The target is a HEPN domain-containing protein from the Parcubacteria group, possibly a single domain of it.

Target sequence: MSDKFLPKELVTEEWFKKAYDDELNAKSILKHKDGTPGGACFLAQQMAEKLFKAVLVFKEGRFPKIHNVVKLLKLIIKTDIDFKELEEEAVILNDFYITSRYPDDMQEFSWQDAEEAFDAAEKIKKFVFKKLKK

Starting nanobody, numbered sequentially along the chain: QVQLVESGGGLVQAGGSLRLSCAASGFDGPGIGYYWYRQAPGKEREWVAAISLYLGITRYADSVKGRFTISRDNAKNTVYLQMNSLKPEDTAVYYCNVIVIWGGGGYTNYWGQGTQVTVSA

Predicted starting complex, target first:
Amino acid sequence: MSDKFLPKELVTEEWFKKAYDDELNAKSILKHKDGTPGGACFLAQQMAEKLFKAVLVFKEGRFPKIHNVVKLLKLIIKTDIDFKELEEEAVILNDFYITSRYPDDMQEFSWQDAEEAFDAAEKIKKFVFKKLKK
Amino acid sequence: QVQLVESGGGLVQAGGSLRLSCAASGFDGPGIGYYWYRQAPGKEREWVAAISLYLGITRYADSVKGRFTISRDNAKNTVYLQMNSLKPEDTAVYYCNVIVIWGGGGYTNYWGQGTQVTVSA
Repeated sequence: MSDKFLPKELVTEEWFKKAYDDELNAKSILKHKDGTPGGACFLAQQMAEKLFKAVLVFKEGRFPKIHNVVKLLKLIIKTDIDFKELEEEAVILNDFYITSRYPDDMQEFSWQDAEEAFDAAEKIKKFVFKKLKK
Repeated sequence: QVQLVESGGGLVQAGGSLRLSCAASGFDGPGIGYYWYRQAPGKEREWVAAISLYLGITRYADSVKGRFTISRDNAKNTVYLQMNSLKPEDTAVYYCNVIVIWGGGGYTNYWGQGTQVTVSA
């Protein structure tokens, strides 16, 4: 029953599901302001990381254990140059990931930062699905 | 809580067409894969078609390739089976099945109650 798809296709779908969960949580925080802007920024970065891992599993059958979305994107660009379109978005989100992990030296995030992060992640999502959906 | 409701079955002459629908409700997100199965009288249930949720990858049993098309509407959580060039051997109860994949790799299967398709000679 579940074996009608290739294993890499199933793992790709699992990564998309995980990214979808991050998207829903980030949307809720942004809509209701019932979390923190930093939390929304982190979820947006996590969403993009999972989307890029889904692309790598789909194209190559595996993904590296890397959290840096700029590095993940560089790996994808090696086999699909069109993904260069996402370089700015990856940089934006990577900066949120680095600064959100260590509270002792981080700048406070605004709701405008959170909206920017989420918009970057949404652009990545739209691009990924356009490239991979048939 | 999860419900799958099939519709669109009926009686049709050989060579005709039917479109089956499966409306899904009661879970927080789309399933990961949608499947159609069928069971003719006195036979085991057999797989017919599958579509993956996010990528839309389609697969078909050899007996229906070129005649049946699976599709879905993500916004409505609905999957369709367009059946063309129907043959008497397509007569069966058609079941919708959805698979939801959990974190950690577990699966949950949900089944509809089925819709009868009868193809007369």

All structures and binding outcomes here come from computation, not experiment.

## Mutant 1

With isoleucine in place of Tyr35 (CDR1), asparagine in place of Ala50 and proline in place of Leu55 (both CDR2), predicted affinity falls sharply. No reliable pose emerges. The original residues touch the target's Lys4 and Phe5 (Tyr35), Phe5 (Ala50), and Phe16, Phe58 and Leu132 (Leu55). Proline also lacks a backbone NH, which may cost Leu55's hydrogen bond to target Glu13. The starting design remains the template.

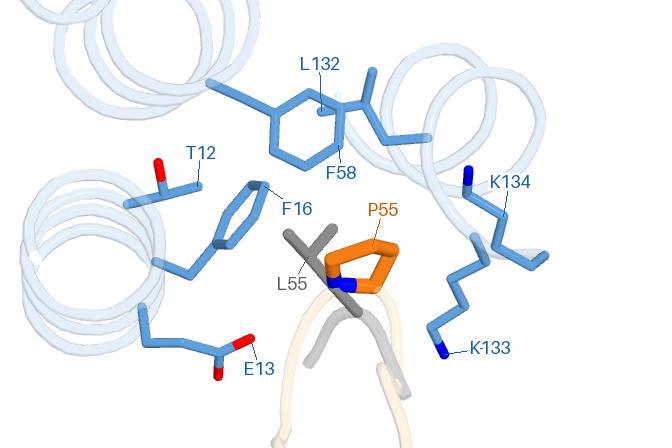
Proline in place of Leu55, overlaid on the template's pose near target Glu13, Phe16, Phe58 and Leu132, with the old side chain gray, the new orange and target residues blue. Only one of the repeated predictions is pictured each time, with dashes for its possible hydrogen bonds; some don't hold up in repeat predictions, and the text doesn't count them.

## Mutant 2

Alanine in place of Gly33 (CDR1) and threonine in place of Ser52 (CDR2) raise predicted affinity greatly. Ala33 reaches the target's Phe5, where glycine makes no steady contact. Thr52 still lies against target Phe5 and Glu13 but drops serine's hydrogen bond to Glu13. Two added methyl groups plausibly tighten the fit around the Phe5 ring, though their shares cannot be separated. This becomes the template.

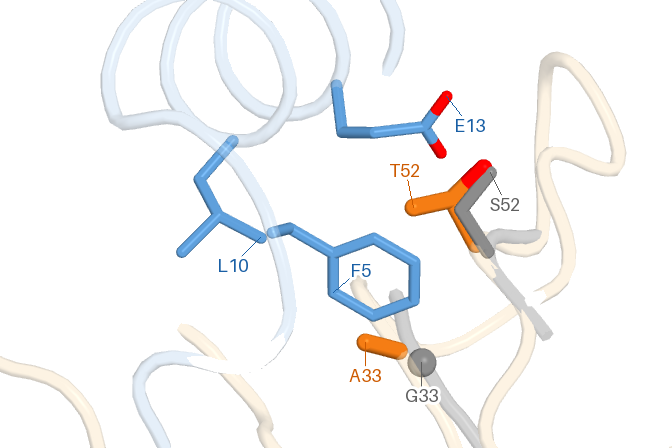
Threonine in place of Ser52 and alanine in place of Gly33, with target Phe5, Leu10 and Glu13.

## Mutant 3

Carrying lysine in place of Thr52, glutamine in place of Leu55 and leucine in place of Gly56, all in CDR2, this mutant underperforms badly in silico. Its placement is uncertain. Gly56 has no steady contact to lose, but lysine may be too long for the space by target Phe5, and glutamine too polar for Leu55's largely hydrophobic patch, which now includes target Phe129 and Lys133.

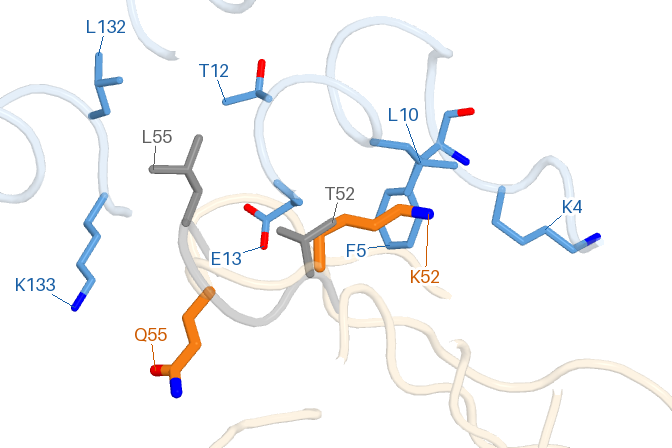
Glutamine in place of Leu55 and lysine in place of Thr52, overlaid on the template's pose near target Phe5, Glu13 and Leu132.

## Mutant 4

Given phenylalanine in place of Thr52 and asparagine in place of Arg59, both in CDR2, predicted affinity falls steeply. Phe52 meets the target's Glu9 and Glu13 but misses Phe5. Asn59 loses both arginine's Phe5 contact and its salt bridge to Glu9. The nanobody shifts, perhaps to accommodate the ring, and its Tyr54 leaves target Tyr20 and Phe129.

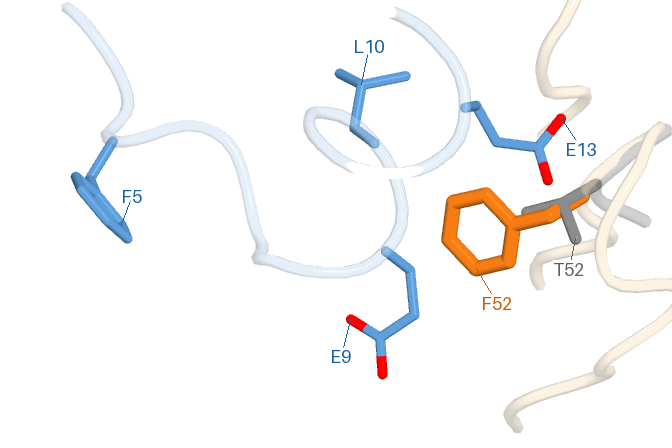
Phenylalanine in place of Thr52, with target Phe5, Glu9 and Glu13.

## Mutant 5

Glutamine in place of Pro30 (CDR1), tyrosine in place of Thr52 and histidine in place of Tyr107 (CDR3) lower predicted affinity. Gln30 gives up proline's contact with target Tyr20, while His107 trades target Met1 and Leu10 for Leu6 and a hydrogen bond to Glu14. A ring at position 52 again misses Phe5 and accompanies a shifted pose, suggesting crowding. The binder's Tyr35 and Trp47 both lose target Lys4.

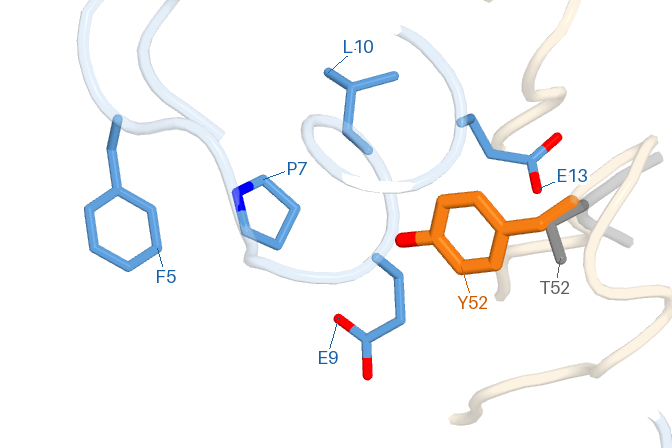
Tyrosine in place of Thr52, with target Phe5, Glu9, Leu10 and Glu13.

## Mutant 6

With histidine in place of Gly29 (CDR1) and arginine in place of Tyr54 (CDR2), the mutant underperforms heavily in silico. The model cannot dock it convincingly. Gly29 only grazes target Tyr20, whereas Tyr54 nestles among target Glu13, Phe16, Lys17, Tyr20 and Phe129. A flexible, positive side chain probably fits poorly among those rings and beside a lysine.

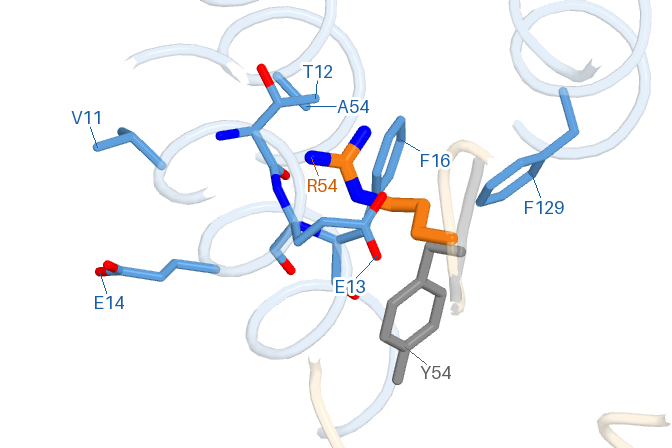
Arginine in place of Tyr54, overlaid on the template's pose near target Glu13, Phe16 and Phe129.

## Mutant 7

Alanine in place of Ile32 (CDR1) and serine in place of Leu55 send predicted affinity far down. No dependable pose remains. Both substitutions remove hydrophobic bulk, which likely leaves gaps against the target's Glu13 and its Phe16, Phe58 and Leu132 patch, respectively.

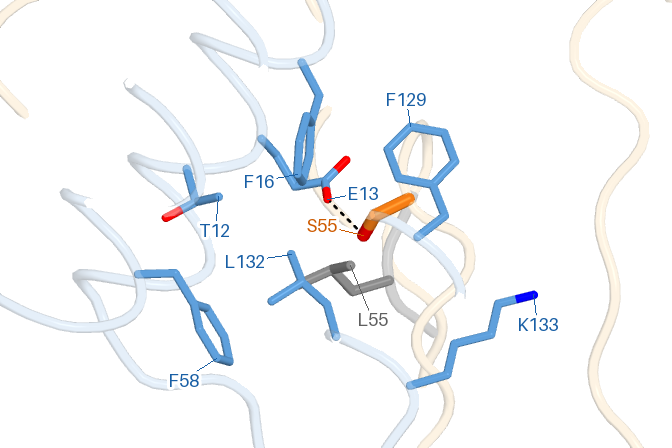
Serine in place of Leu55, with target Phe16, Phe58, Phe129 and Leu132.

## Mutant 8

Predicted affinity falls with valine in place of Ile32 and leucine in place of Tyr107. Val32 still touches target Glu13, and Leu107 keeps target Leu10 but loses Met1. The binder's Tyr35 and Arg59 gain hydrogen bonds to the target backbone, yet its Tyr54 loses packing against Glu13 and Phe129, and its Ile57 leaves Phe5. The smaller side chains may loosen the overall fit.

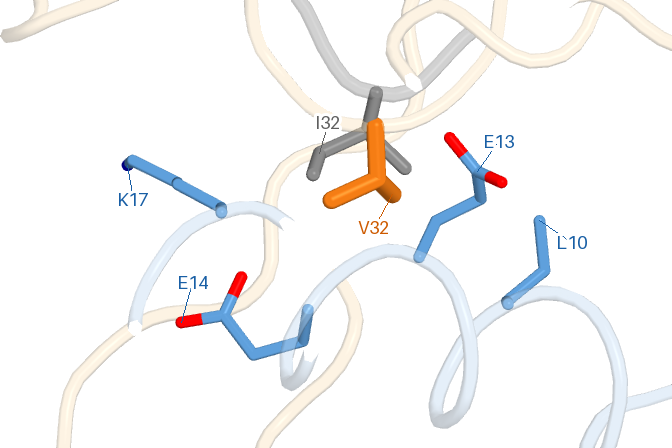
Valine in place of Ile32, with target Leu10, Glu13, Glu14 and Lys17.

## Mutant 9

Leucine in place of Ile32 and phenylalanine in place of Tyr54 leave predicted affinity essentially unchanged. Leu32 touches target Glu14 as well as Glu13. Phe54 keeps all of tyrosine's contacts, suggesting that the ring matters more than the hydroxyl. Mutant 2 remains the template.

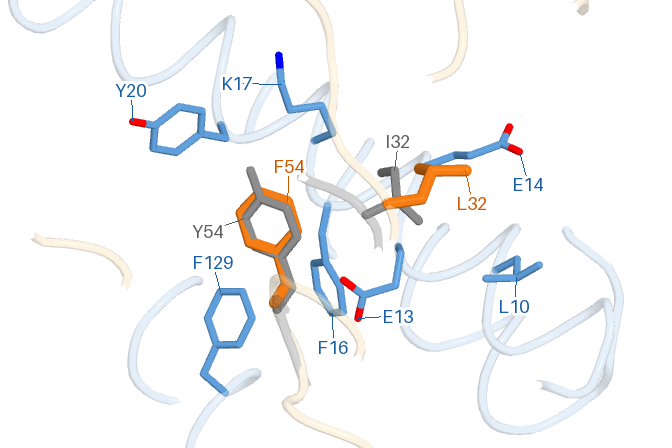
Phenylalanine in place of Tyr54 and leucine in place of Ile32, with target Glu13, Glu14, Phe16 and Tyr20.

## Mutant 10

This mutant has phenylalanine in place of Tyr35, glycine in place of Leu55 and methionine in place of Tyr107, and it underperforms severely in silico. Its pose is unresolved. Glycine leaves nothing to fill the patch around target Phe16 and Phe58, a likely cause. The other substitutions also alter residues touching the target's N-terminal loop, so they may contribute.

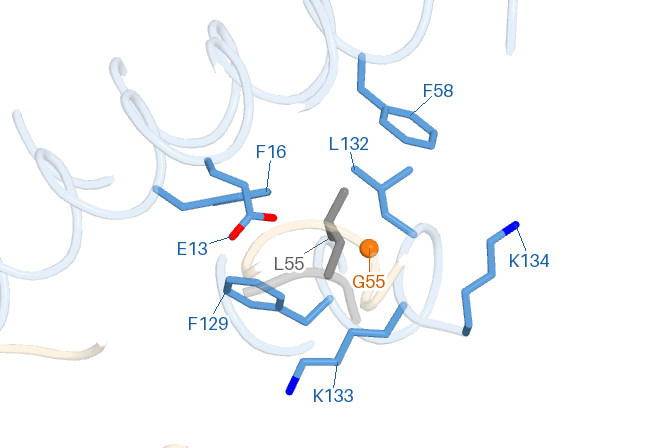
Glycine in place of Leu55, overlaid on the template's pose near target Phe16, Phe58 and Leu132.

## Mutant 11

With glutamine in place of Ala50 and asparagine in place of Ile57, both in CDR2, predicted affinity falls. Both original residues touch target Phe5. Gln50 merely brushes target Glu9, while Asn57 hydrogen-bonds to the backbone of target Leu132 and Lys134. These polar contacts apparently do not repay the lost packing around Phe5, and framework residue Trp47 also loses target Lys4.

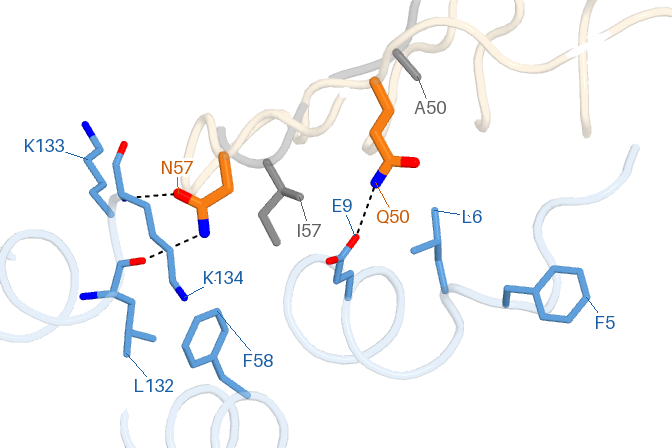
Asparagine in place of Ile57 and glutamine in place of Ala50, with target Phe5, Glu9, Leu132 and Lys134.

## Mutant 12

Phenylalanine in place of Leu53 (CDR2) and tyrosine in place of Asn109 (CDR3) give a mutant that outperforms the template in silico. Position 53 keeps only its backbone hydrogen bond to target Glu13. Tyr109 reaches target Met1, where asparagine has no steady contact, and the binder's Asn97 joins it. This added packing may explain the gain, though neither substitution is tested alone. Both enter the template.

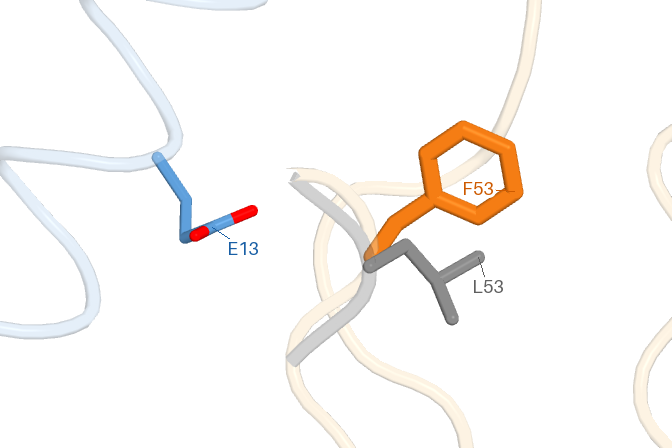
Phenylalanine in place of Leu53, with target Glu13.

## Mutant 13

Valine in place of Ala50, glutamine in place of Tyr54 and glutamate in place of Leu55 make predicted affinity plunge. No credible complex forms in the model. Positions 54 and 55 both flank target Phe16 and Phe129, where polar and charged groups would likely be costly to bury. Valine may also crowd target Phe5.

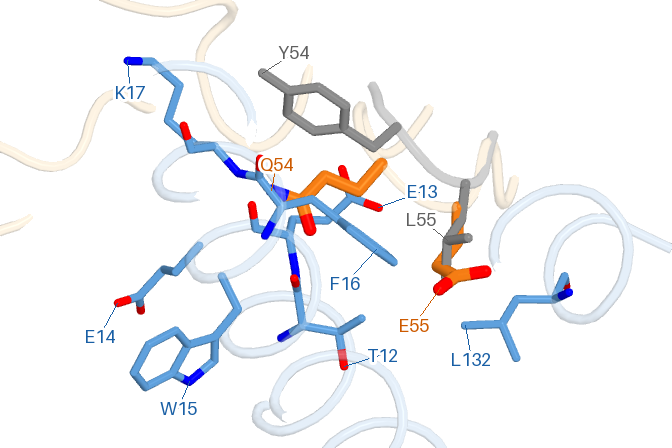
Glutamate in place of Leu55 and glutamine in place of Tyr54, overlaid on the template's pose near target Glu13, Phe16 and Leu132.

## Mutant 14

With arginine in place of Tyr35, arginine in place of Tyr54 and tryptophan in place of Tyr107, predicted affinity falls drastically. The pose is again uncertain. In this template, Tyr35 hydrogen-bonds to target Asp3 and Tyr107 to target Glu14. Both bonds are put at risk, and the arginines land beside target Lys4 and Lys17, where like charges may repel.

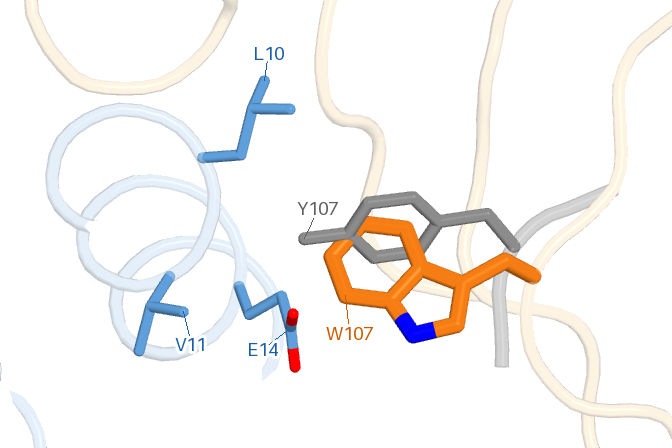
Tryptophan in place of Tyr107, overlaid on the template's pose near target Leu10, Val11 and Glu14.

## Mutant 15

The pairing of tyrosine in place of Phe53 and histidine in place of Leu55 underperforms by a wide margin in silico. It yields no trustworthy pose. Position 53 binds target Glu13 through its backbone, so suspicion falls on histidine, a polar ring entering the hydrophobic patch that leucine fills.

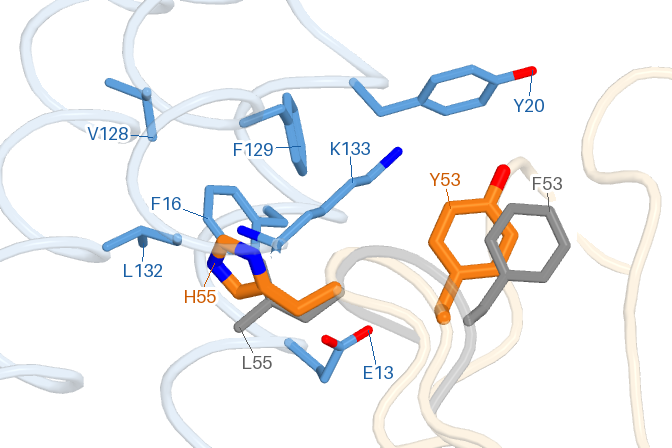
Histidine in place of Leu55 and tyrosine in place of Phe53, overlaid on the template's pose near target Glu13, Phe16 and Phe129.

## Mutant 16

Tyrosine in place of Ala33 and proline in place of Asn97 (CDR3) cut predicted affinity sharply. The model finds no settled placement. Tyrosine probably overfills the space where alanine meets target Phe5, while proline replaces a contact with target Met1 and may distort the base of CDR3.

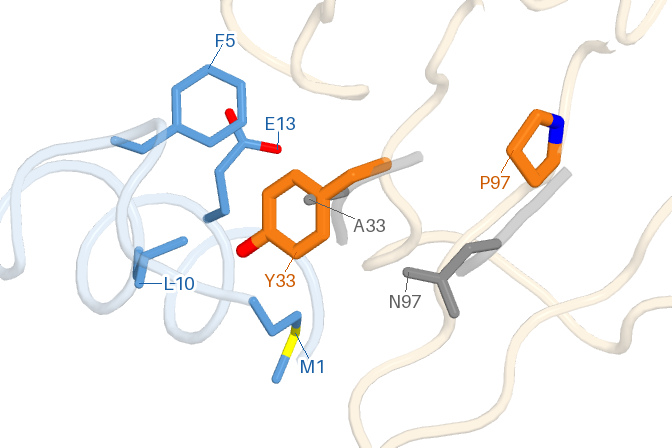
Tyrosine in place of Ala33 and proline in place of Asn97, with target Met1, Phe5, Leu10 and Glu13.

## Mutant 17

With threonine in place of Asp28 (CDR1), leucine in place of Ile101 (CDR3) and arginine in place of Tyr107, predicted affinity rises. Arg107 keeps target Leu10 and turns the hydrogen bond with Glu14 into a salt bridge. Leu101 touches target Lys17 as well as Glu14. Together these may outweigh the loss of Asp28's backbone hydrogen bond to Lys17, which Thr28 only skims, and of the Met1 contacts made by the binder's Asn97 and Trp111. All three substitutions are kept.

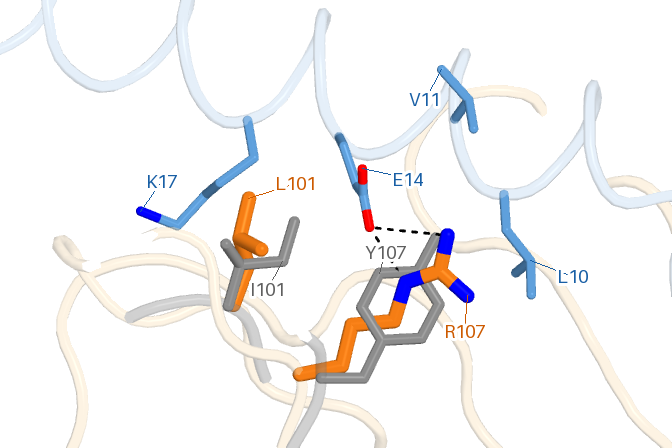
Arginine in place of Tyr107 and leucine in place of Ile101, with target Leu10, Glu14 and Lys17.

## What the predictions favor

Mutant 17, which inherits the substitutions of mutants 2 and 12, is the best design. It far outperforms the starting nanobody in silico, with a confidently modelled interface.

Final sequence: QVQLVESGGGLVQAGGSLRLSCAASGFTGPGIAYYWYRQAPGKEREWVAAITFYLGITRYADSVKGRFTISRDNAKNTVYLQMNSLKPEDTAVYYCNVIVLWGGGGRTYYWGQGTQVTVSA

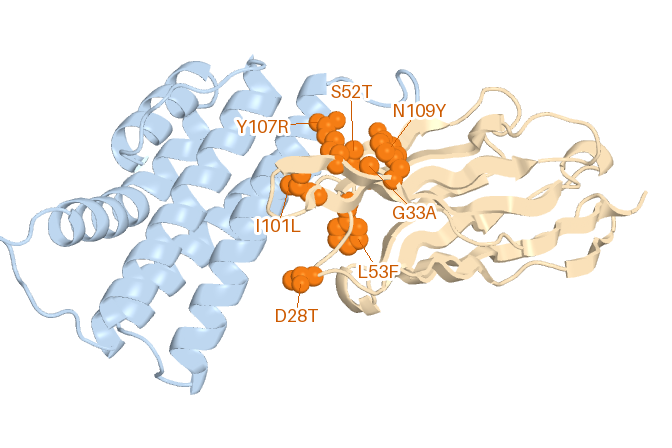
The final complex, with the target pale blue, the binder pale orange and side chains that differ from the start as orange spheres.

The predictions favor an interface centered on CDR2, with the backbone of binder positions 53 to 55 hydrogen-bonding to target Glu13. Position 54 suits tyrosine or phenylalanine, and position 55 suits leucine, against the hydrophobic patch around target Phe16. Around target Phe5, they favor small residues at binder positions 33, 50 and 52 (alanine, alanine and threonine), bordered by Tyr35 and Ile57. Isoleucine or leucine suits position 32, and the binder's Arg59 and Arg107 pair with target Glu9 and Glu14.

The models disfavor bulk at binder positions 33 and 52, smaller side chains at 32, arginine or glutamine at 54, and polar residues, glycine or proline at 55. Because every mutant combines substitutions, these preferences are inferred from recurring patterns and contacts.